The target is the Mos1 transposase HTH domain-containing protein from Trichuris suis.

Target sequence: MENRVDVRFQQRAVIKFLFHEGVSSDEIHRRLLEVYKDDALSYPRVKFWIAEFRRGRESICDEPRSGRPIEAASNENVAAMNKMVLENRRIAIAEIMARTKLSCGTVESILRDHLRL

Starting binder: SPASSPAAQRFVAIARPAKDRNLRQLRRLAGPDDGDRIAFFLQLYEEVMSATNEEVEKRLTEFLEVFEDVLEVLEAKRAQ

Modelled complex:
């Protein structure tokens, strides 16, 4: 099992390279999908990092001086979440929302009510 | 189904304060040159609000993923 944090940073490097070669965002994303399959960054993430590199960002990964650890997205945690998604879609949604703090309880409740229309 | 259903109205009423909470977090970290990053975050929020029932989960997941990326960038800038 690959380290999904490393795969994410690999894709940022690919985005940087292809962006500087003049490849469009749609084509960059298409190439990532072909190579990375289910591990490919979503299109909005690709567009975000293209915009970062367009602004002159040189770094592929950020130096950890902040209080926000990346370890919550460790390879082990990502693999456990992927298994939960395959076996129980509602639990996986709750896990994604819980990781972000922002919308765990509130958005989870809204989505549950919305799907029950 | 109508876009103004009671369920859709409840979703908007709850989601907007949550988005405003995220936006306040980003703005506390943001400097004068981070306007485009905040604008991109807000654009993705609007895509969640306009999503169909079939797409809303996907759009929400993408929004939350990008929020994490924006936070990572802003936090790294502040640590320098």
């Amino acid at each position: 099992m690959e380290n999904r944090v490393d795969v994410r940073f690999q894709q940022r490097a690919v985005i940087k390279f292809l962006f500087h070669e003049g490849v469009s965002s749609d084509e960059i994303h298409r190439r990532l999908l072909e190579v990375y399959k289910d591990d490919a960054l979503s299109y909005p993430r690709v567009k975000f990092w293209i915009a970062e590199f367009r602004r002159g960002r040189e770094s592929i990964c950020d130096e950890p001086r902040s209080g926000r650890p990346i370890e919550a997205a460790s390879n082990e945690n990502v693999a456990a979440m992927n298994k939960m998604v395959l076996e129980n879609r509602r639990i996986a949604i709750a896990e994604i929302m819980a990781r972000t703090k922002l919308s765990c309880g509130t958005v989870e409740s809204i989505l549950r009510d919305h799907l029950r229309l | 189904s109508p876009a103004s259903s009671p369920a859709a109205q409840r979703f908007v009423a709850i989601a907007r304060p949550a988005k405003d909470r995220n936006l306040r977090q980003l703005r506390r970290l943001a400097g004068p040159d981070d306007g485009d990053r905040i604008a991109f975050f807000l654009q993705l929020y609007e895509e969640v609000m306009s999503a169909t029932n079939e797409e809303v989960e996907k759009r929400l997941t993408e929004f939350l993923e990008v929020f994490e990326d924006v936070l990572e960038v802003l936090e790294a800038k502040r640590a320098q």

All structures and binding effects described here are computed, not measured.

The first variant changes the binder with Arg16Glu, Ser50Ala and Glu55Gln, one in each helix and none at a residue in steady contact with the target. It is predicted to bind better and becomes the current lead. The new residues make no steady contact either, but the binder shifts: its Arg37 now packs against target Arg55, and its Leu71 leaves target Arg68. Any benefit is presumably indirect.

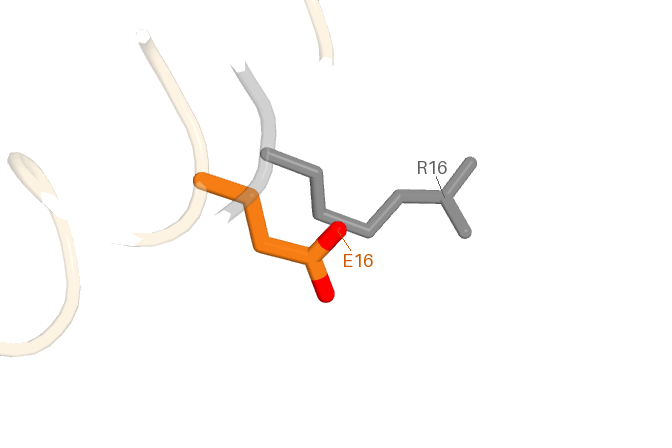
Arg16Glu, with the old side chain gray and the new one orange; target residues, blue in close-ups, are too distant to appear here. In every panel, a dashed line is a polar contact in that particular model; the text counts only contacts that most of the models share.

Next come Glu65Met, Glu68Asp, Asp69Ile and Gln80Glu. Only two touch the target: Glu65 hydrogen-bonds to its Ser42 and lies against Arg45, while Asp69 forms salt bridges with its Arg12 and Arg45, packs on Phe48 and Trp49, and hydrogen-bonds to Trp49. The variant is predicted to bind much worse, with no reliable placement. Hydrophobic replacements would probably leave those polar target groups without partners.

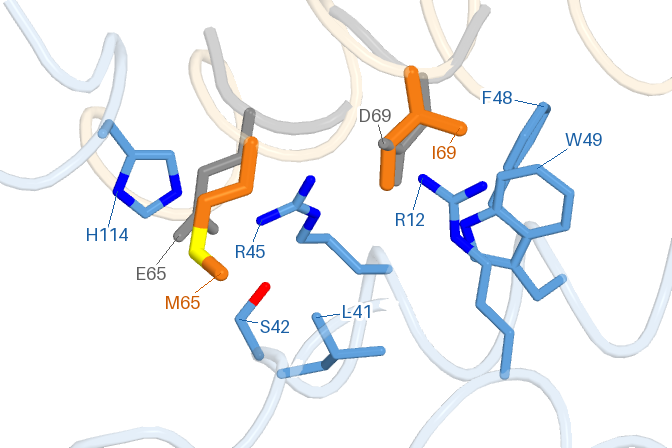
Asp69Ile and Glu65Met laid onto the lead's pose, near target Arg12, Ser42, Arg45, Phe48 and Trp49.

Asp36Ser, Phe40Gln, Glu68Gly and Glu72Arg are tried together. Asp36 grazes target Arg55, Phe40 rests on target Lys47 and Phe48, and Glu68 has no steady partner. Glu72 pairs with target Arg12 while lying against the like-charged target Asp62. Predicted binding is much worse, and the pose is uncertain. Losing the aromatic ring, facing arginine with arginine, or loosening the helix with glycine could each be responsible.

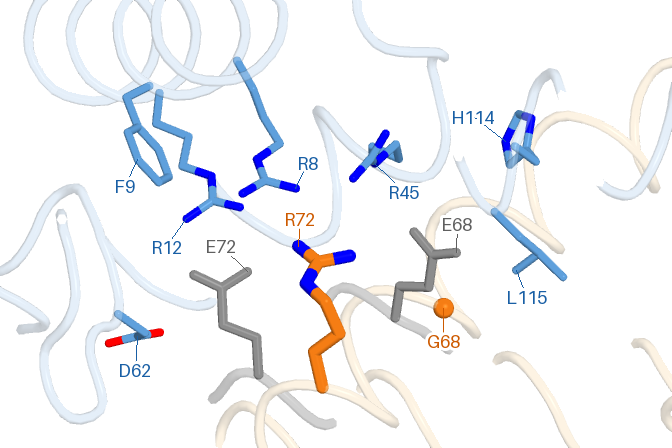
Glu72Arg and Glu68Gly on the lead's pose, with target Arg8, Arg12, Arg45 and Asp62.

Ala8Ser, Phe11Leu and Thr61Ile involve no residue in steady contact with the target. This variant is predicted to bind much worse and cannot be docked with confidence. The contacts offer no explanation, though the binder's own packing may be disturbed.

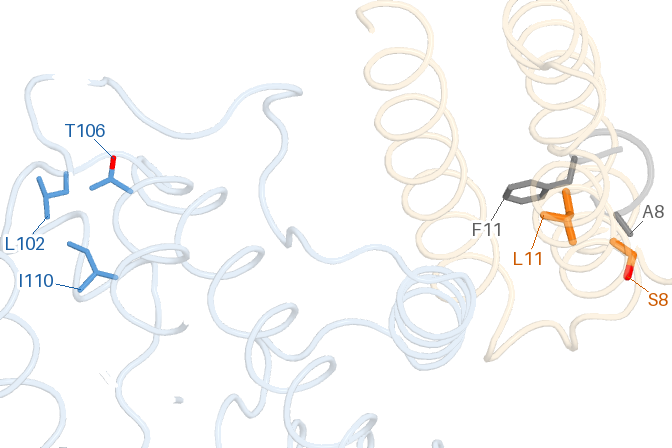
Phe11Leu and Ala8Ser, with target Leu102, Thr106 and Ile110.

The following variant carries Ala8Gly, Leu44Gln, Glu72Tyr and Glu75Arg. Leu44 packs on target Pro44, Glu72 sits at target Arg12 and Asp62, and the other two lack steady contacts. It is predicted to bind better, and all four changes enter the current lead. Tyr72 packs against target Arg12, Trp49 and Asp62, trading a salt bridge for ring contacts and removing a like-charge pairing, which may help. The binder shifts, its Val66 leaves target Arg45, and its Gln44 only brushes target Pro44, so a leucine there seems dispensable.

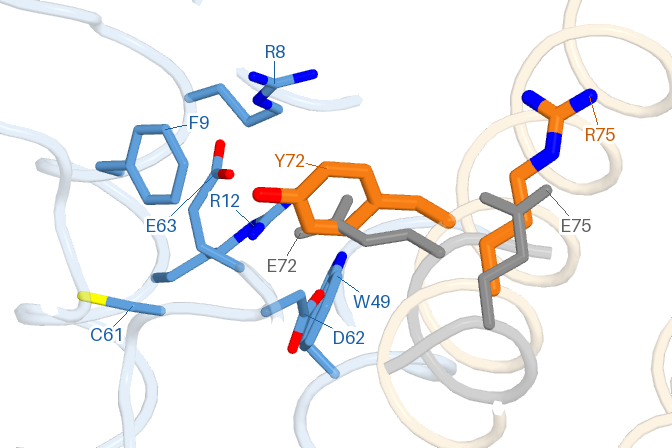
Glu72Tyr and Glu75Arg, with target Arg8, Arg12, Trp49 and Asp62.

Ile14Glu, Thr52Ser and Asn53Asp, all outside the steady interface, accompany Tyr72Glu, which removes the ring lying on target Arg12, Trp49 and Asp62. The result is predicted to bind better and takes over as the current lead. The restored Glu72 is again close to target Asp62, but now bridges target Arg8 as well as Arg12. That second salt bridge may contribute, as may the added negative charge against a basic surface. Since both directions of this swap appear in improved variants, the accompanying changes probably matter.

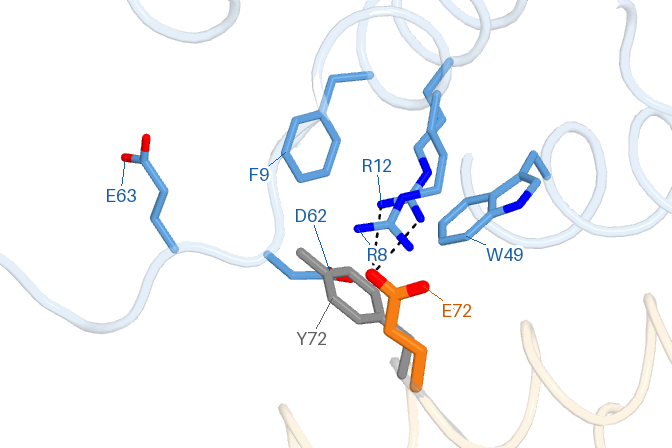
Tyr72Glu, with target Arg8, Arg12, Trp49 and Asp62.

Asp36Ala, Phe40Ile and Glu65Lys alter the light touch on target Arg55, the ring against target Lys47 and Phe48, and the hydrogen bond to target Ser42, respectively. The combination is predicted to bind much worse, without a dependable pose. Isoleucine may be a poor substitute for a flat ring, and lysine would bring positive charge beside target Arg45.

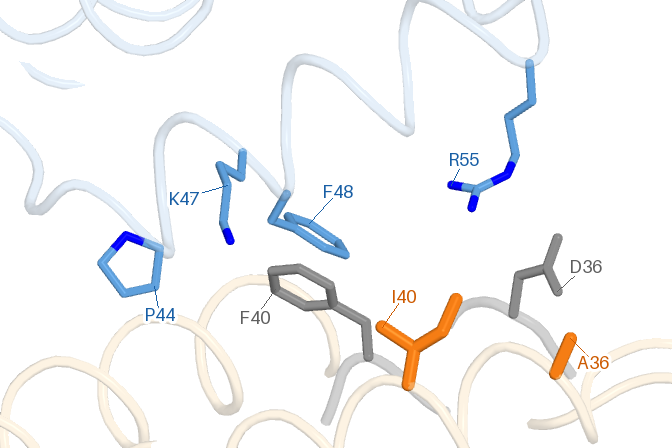
Phe40Ile and Asp36Ala on the lead's pose, with target Pro44, Lys47, Phe48 and Arg55.

Another variant combines Phe40Tyr, Gln44Ser, Val66Lys and Glu72Tyr. In the lead, Phe40 covers target Lys47 and Phe48, Gln44 skims target Pro44, Val66 packs on that proline, and Glu72 holds target Arg8 and Arg12. It is predicted to bind much worse, and no clear pose emerges. Tyr72 was accommodated earlier, so suspicion falls more on the others, especially a lysine replacing a small hydrophobic contact.

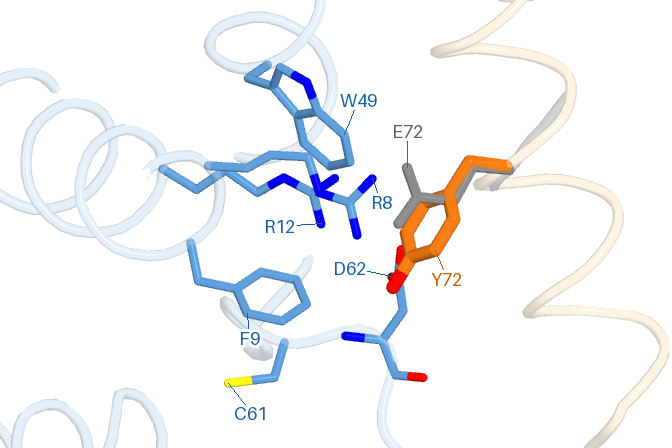
Glu72Tyr on the lead's pose, with target Arg8, Arg12, Trp49 and Asp62.

With Asp36Tyr, Glu62Ala and Glu65Lys, the affected contacts are Asp36 at the edge of target Arg55, Glu62 on target Ser42 and Pro44, and Glu65 at target Ser42 and Arg45. Here the prediction is much worse binding and an unresolved placement. Removing three carboxylates and adding a lysine plausibly suits this basic surface badly.

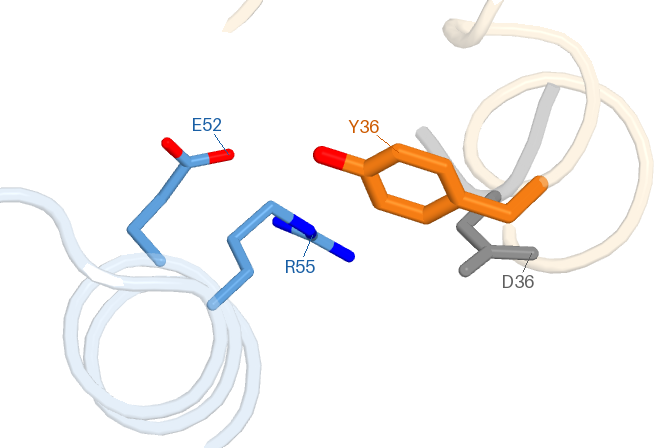
Asp36Tyr on the lead's pose, with target Glu52 and Arg55.

Ala18Met, Arg37Lys and Val70Ile follow. Ala18 has no steady contact, Arg37 forms a salt bridge with target Glu52 and packs on the like-charged target Arg55, and Val70 touches target Phe48. The variant is predicted to bind much worse. Lys37 keeps the salt bridge but not the packing, Ile70 still meets target Phe48, and Met18 has no steady partner. In the shifted pose, binder Asp36 pairs with target Arg55 but nears target Glu52, and binder Val66 regains target Arg45. Meanwhile the binder's Glu65 loses target Ser42 and its Glu72 loses target Arg8, which may outweigh those gains.

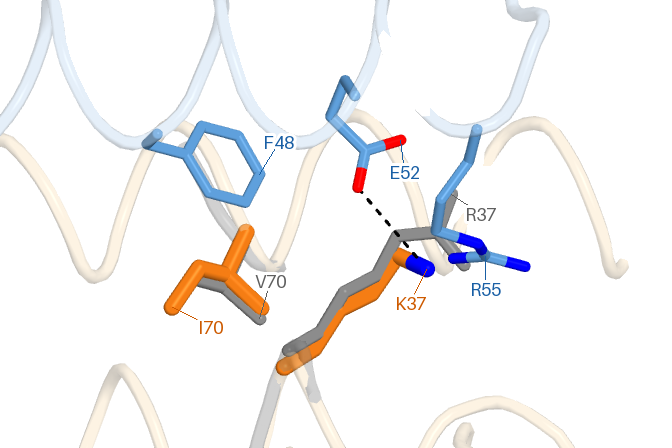
Arg37Lys and Val70Ile, with the old binder laid onto the new pose beside target Phe48, Glu52 and Arg55.

Asp36Glu, Phe40Leu, Asp69Ala and Val70Leu come next. Asp36 is marginal at target Arg55, the other three surround target Phe48, and Asp69 also bonds to target Arg45 and Trp49. Binding is predicted to be much worse, with no trustworthy pose. Alanine can make neither polar interaction, and the leucines may fit the target's ring poorly.

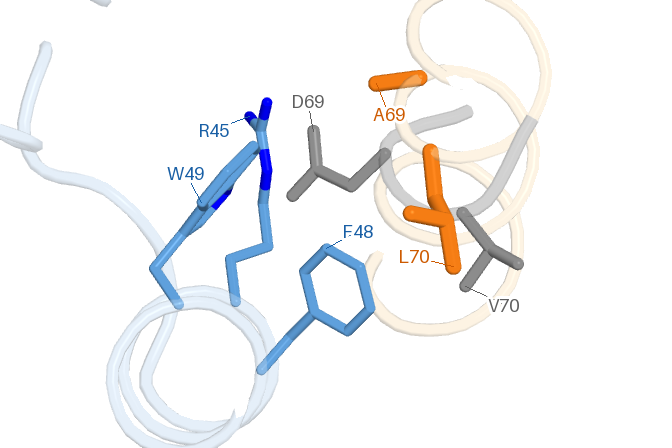
Asp69Ala and Val70Leu on the lead's pose, with target Arg45, Phe48 and Trp49.

A related set is Asp36Glu, Glu62Ala, Asp69Val and Val70Lys, at residues that meet target Arg55, Ser42 and Pro44, Arg45 and Trp49, and Phe48, respectively. It too is predicted to bind much worse and finds no settled position. Binder Phe40 is intact, so the likely costs are the lost carboxylate at 69 and a charge placed against target Phe48.

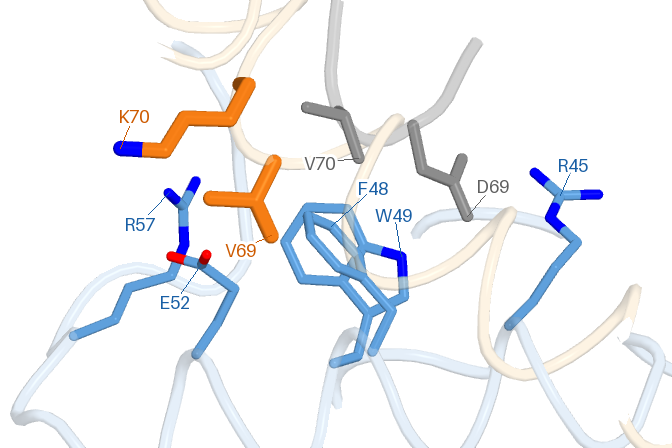
Asp69Val and Val70Lys on the lead's pose, with target Arg45, Phe48 and Trp49.

Arg37Tyr, Phe40Tyr, Glu62Asp and Val66Ala span two helices. Arg37 engages target Glu52 and Arg55, Phe40 lies on target Lys47 and Phe48, and Glu62 and Val66 share target Pro44, with Glu62 also at target Ser42. The variant is predicted to bind much worse. Tyr37 hydrogen-bonds to target Glu52 and packs on target Phe48, while Tyr40 keeps Phe48, leaves Lys47 and hydrogen-bonds to the target's Pro44 backbone. Binder Asp62 retains its contacts, and Ala66 adds target Arg45. However, the binder's Glu65 again loses target Ser42, and its Glu72 loses target Arg8 and Asp62. The new hydrogen bonds apparently cannot compensate.

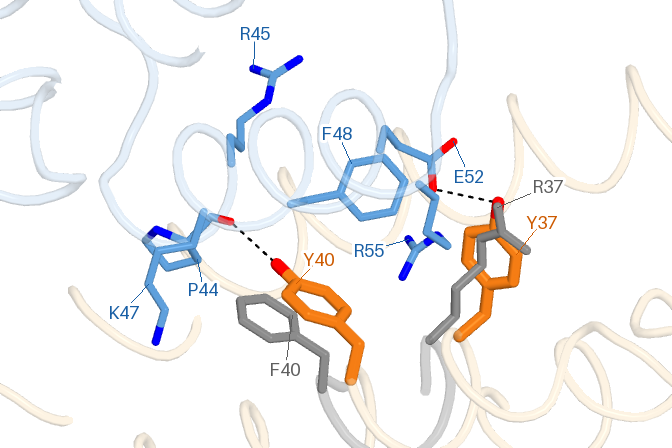
Arg37Tyr and Phe40Tyr, with target Pro44, Lys47, Phe48, Glu52 and Arg55.

Phe40Tyr is also tested with Glu62Trp, Glu72Asp and Val73Ile. The original residues contact the target at Lys47 and Phe48, at Ser42 and Pro44, at Arg8 and Arg12, and at Phe48, Trp49 and Glu52, respectively. Much worse binding is predicted, and the placement is unreliable. Aspartate may be too short to reach both arginines, and the larger side chains may crowd the interface.

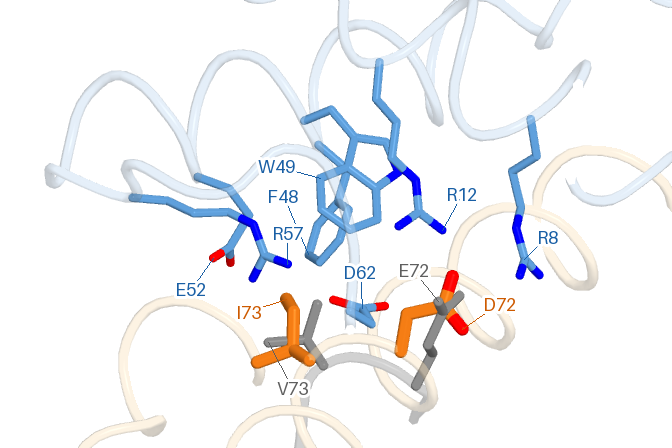
Glu72Asp and Val73Ile on the lead's pose, with target Arg8, Arg12, Phe48, Trp49 and Glu52.

Asp36Trp, Phe40Leu, Asp69Tyr and Val70Met replace the residue grazing target Arg55 and three that enclose target Phe48. This variant is predicted to bind much worse, with no convincing pose. Extra hydrophobic bulk seems not to replace the bonds from binder Asp69 to target Arg45 and Trp49.

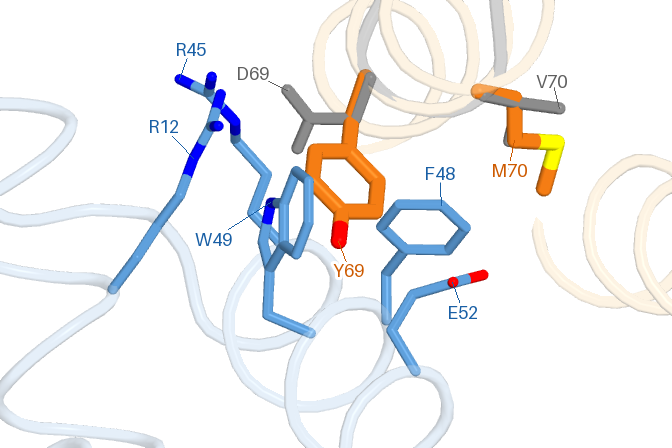
Asp69Tyr and Val70Met on the lead's pose, with target Arg45, Phe48 and Trp49.

In Ala50Arg, Glu62Gln, Val66Ile and Asp69Ser, the first position has no steady contact, the next two pack on target Pro44, and Asp69 holds target Arg45 and Trp49. The prediction is for much worse binding, with the pose in doubt. Serine can hydrogen-bond but cannot form a salt bridge, suggesting that polarity alone is insufficient at 69.

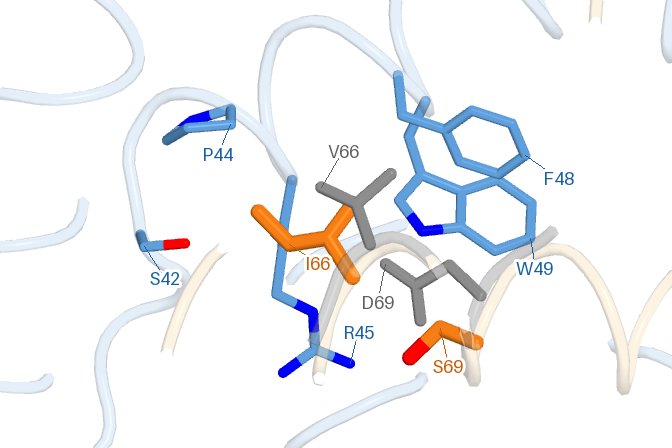
Asp69Ser and Val66Ile on the lead's pose, with target Ser42, Pro44, Arg45, Phe48 and Trp49.

Phe40Tyr, Glu65Arg, Asp69Ser and Val70Leu change two residues packed on target Phe48 and both carboxylates beside target Arg45. The variant is predicted to bind much worse and lacks a credible pose. Target Arg45 would lose its acidic neighbors and gain another arginine, a likely source of repulsion.

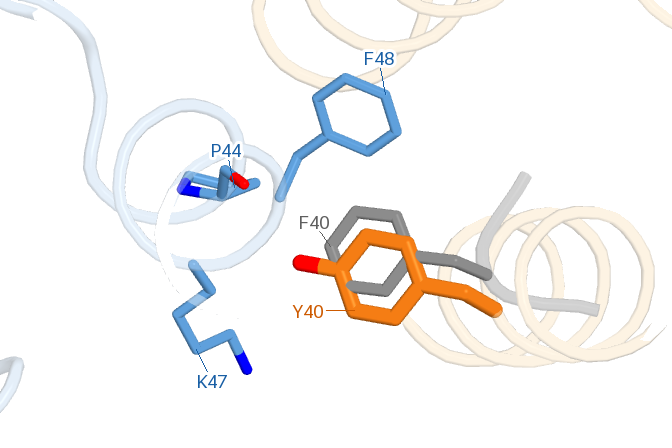
Phe40Tyr on the lead's pose, with target Pro44, Lys47 and Phe48.

The best design is the current lead, from the sixth variant. It carries Ala8Gly, Ile14Glu, Arg16Glu, Leu44Gln, Ser50Ala, Thr52Ser, Asn53Asp, Glu55Gln and Glu75Arg, and is predicted to bind much better than the starting binder, with a confidently modelled interface.

Final binder: SPASSPAGQRFVAEAEPAKDRNLRQLRRLAGPDDGDRIAFFLQQYEEVMAASDEQVEKRLTEFLEVFEDVLEVLRAKRAQ

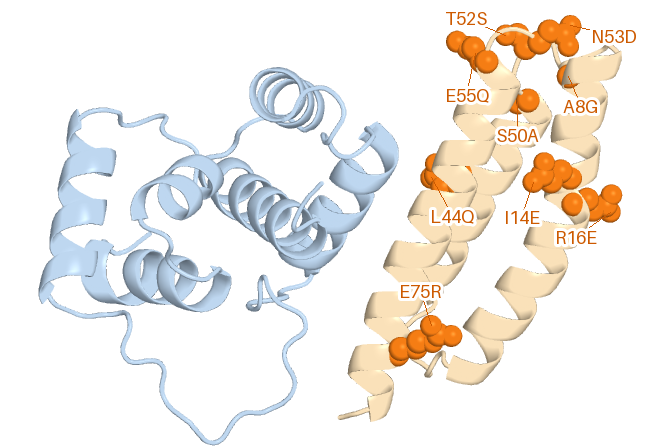
The final complex, with the target pale blue, the binder pale orange and side chains that differ from the start as orange spheres.

The predictions favor a compact hydrophobic patch supported by well-placed charges. On the binder, that means a phenylalanine at 40 and valines at 70 and 73 around target Phe48, with another valine at 66 on target Pro44. Binder Asp69 serves target Arg45 and Trp49, Glu62 and Glu65 meet target Ser42, and Arg37 pairs with target Glu52. Position 72 accepts tyrosine in one setting, but the best design uses glutamate to reach target Arg8 and Arg12.

The predictions disfavor positive charge near target Arg45, loss of the carboxylate at binder position 69, and reshaping the residues around target Phe48. Every variant altering binder Phe40 or Asp69 is predicted to bind much worse, although no change is tested alone. The predicted gains come with changes mostly outside the interface, but even those positions cannot be assumed harmless.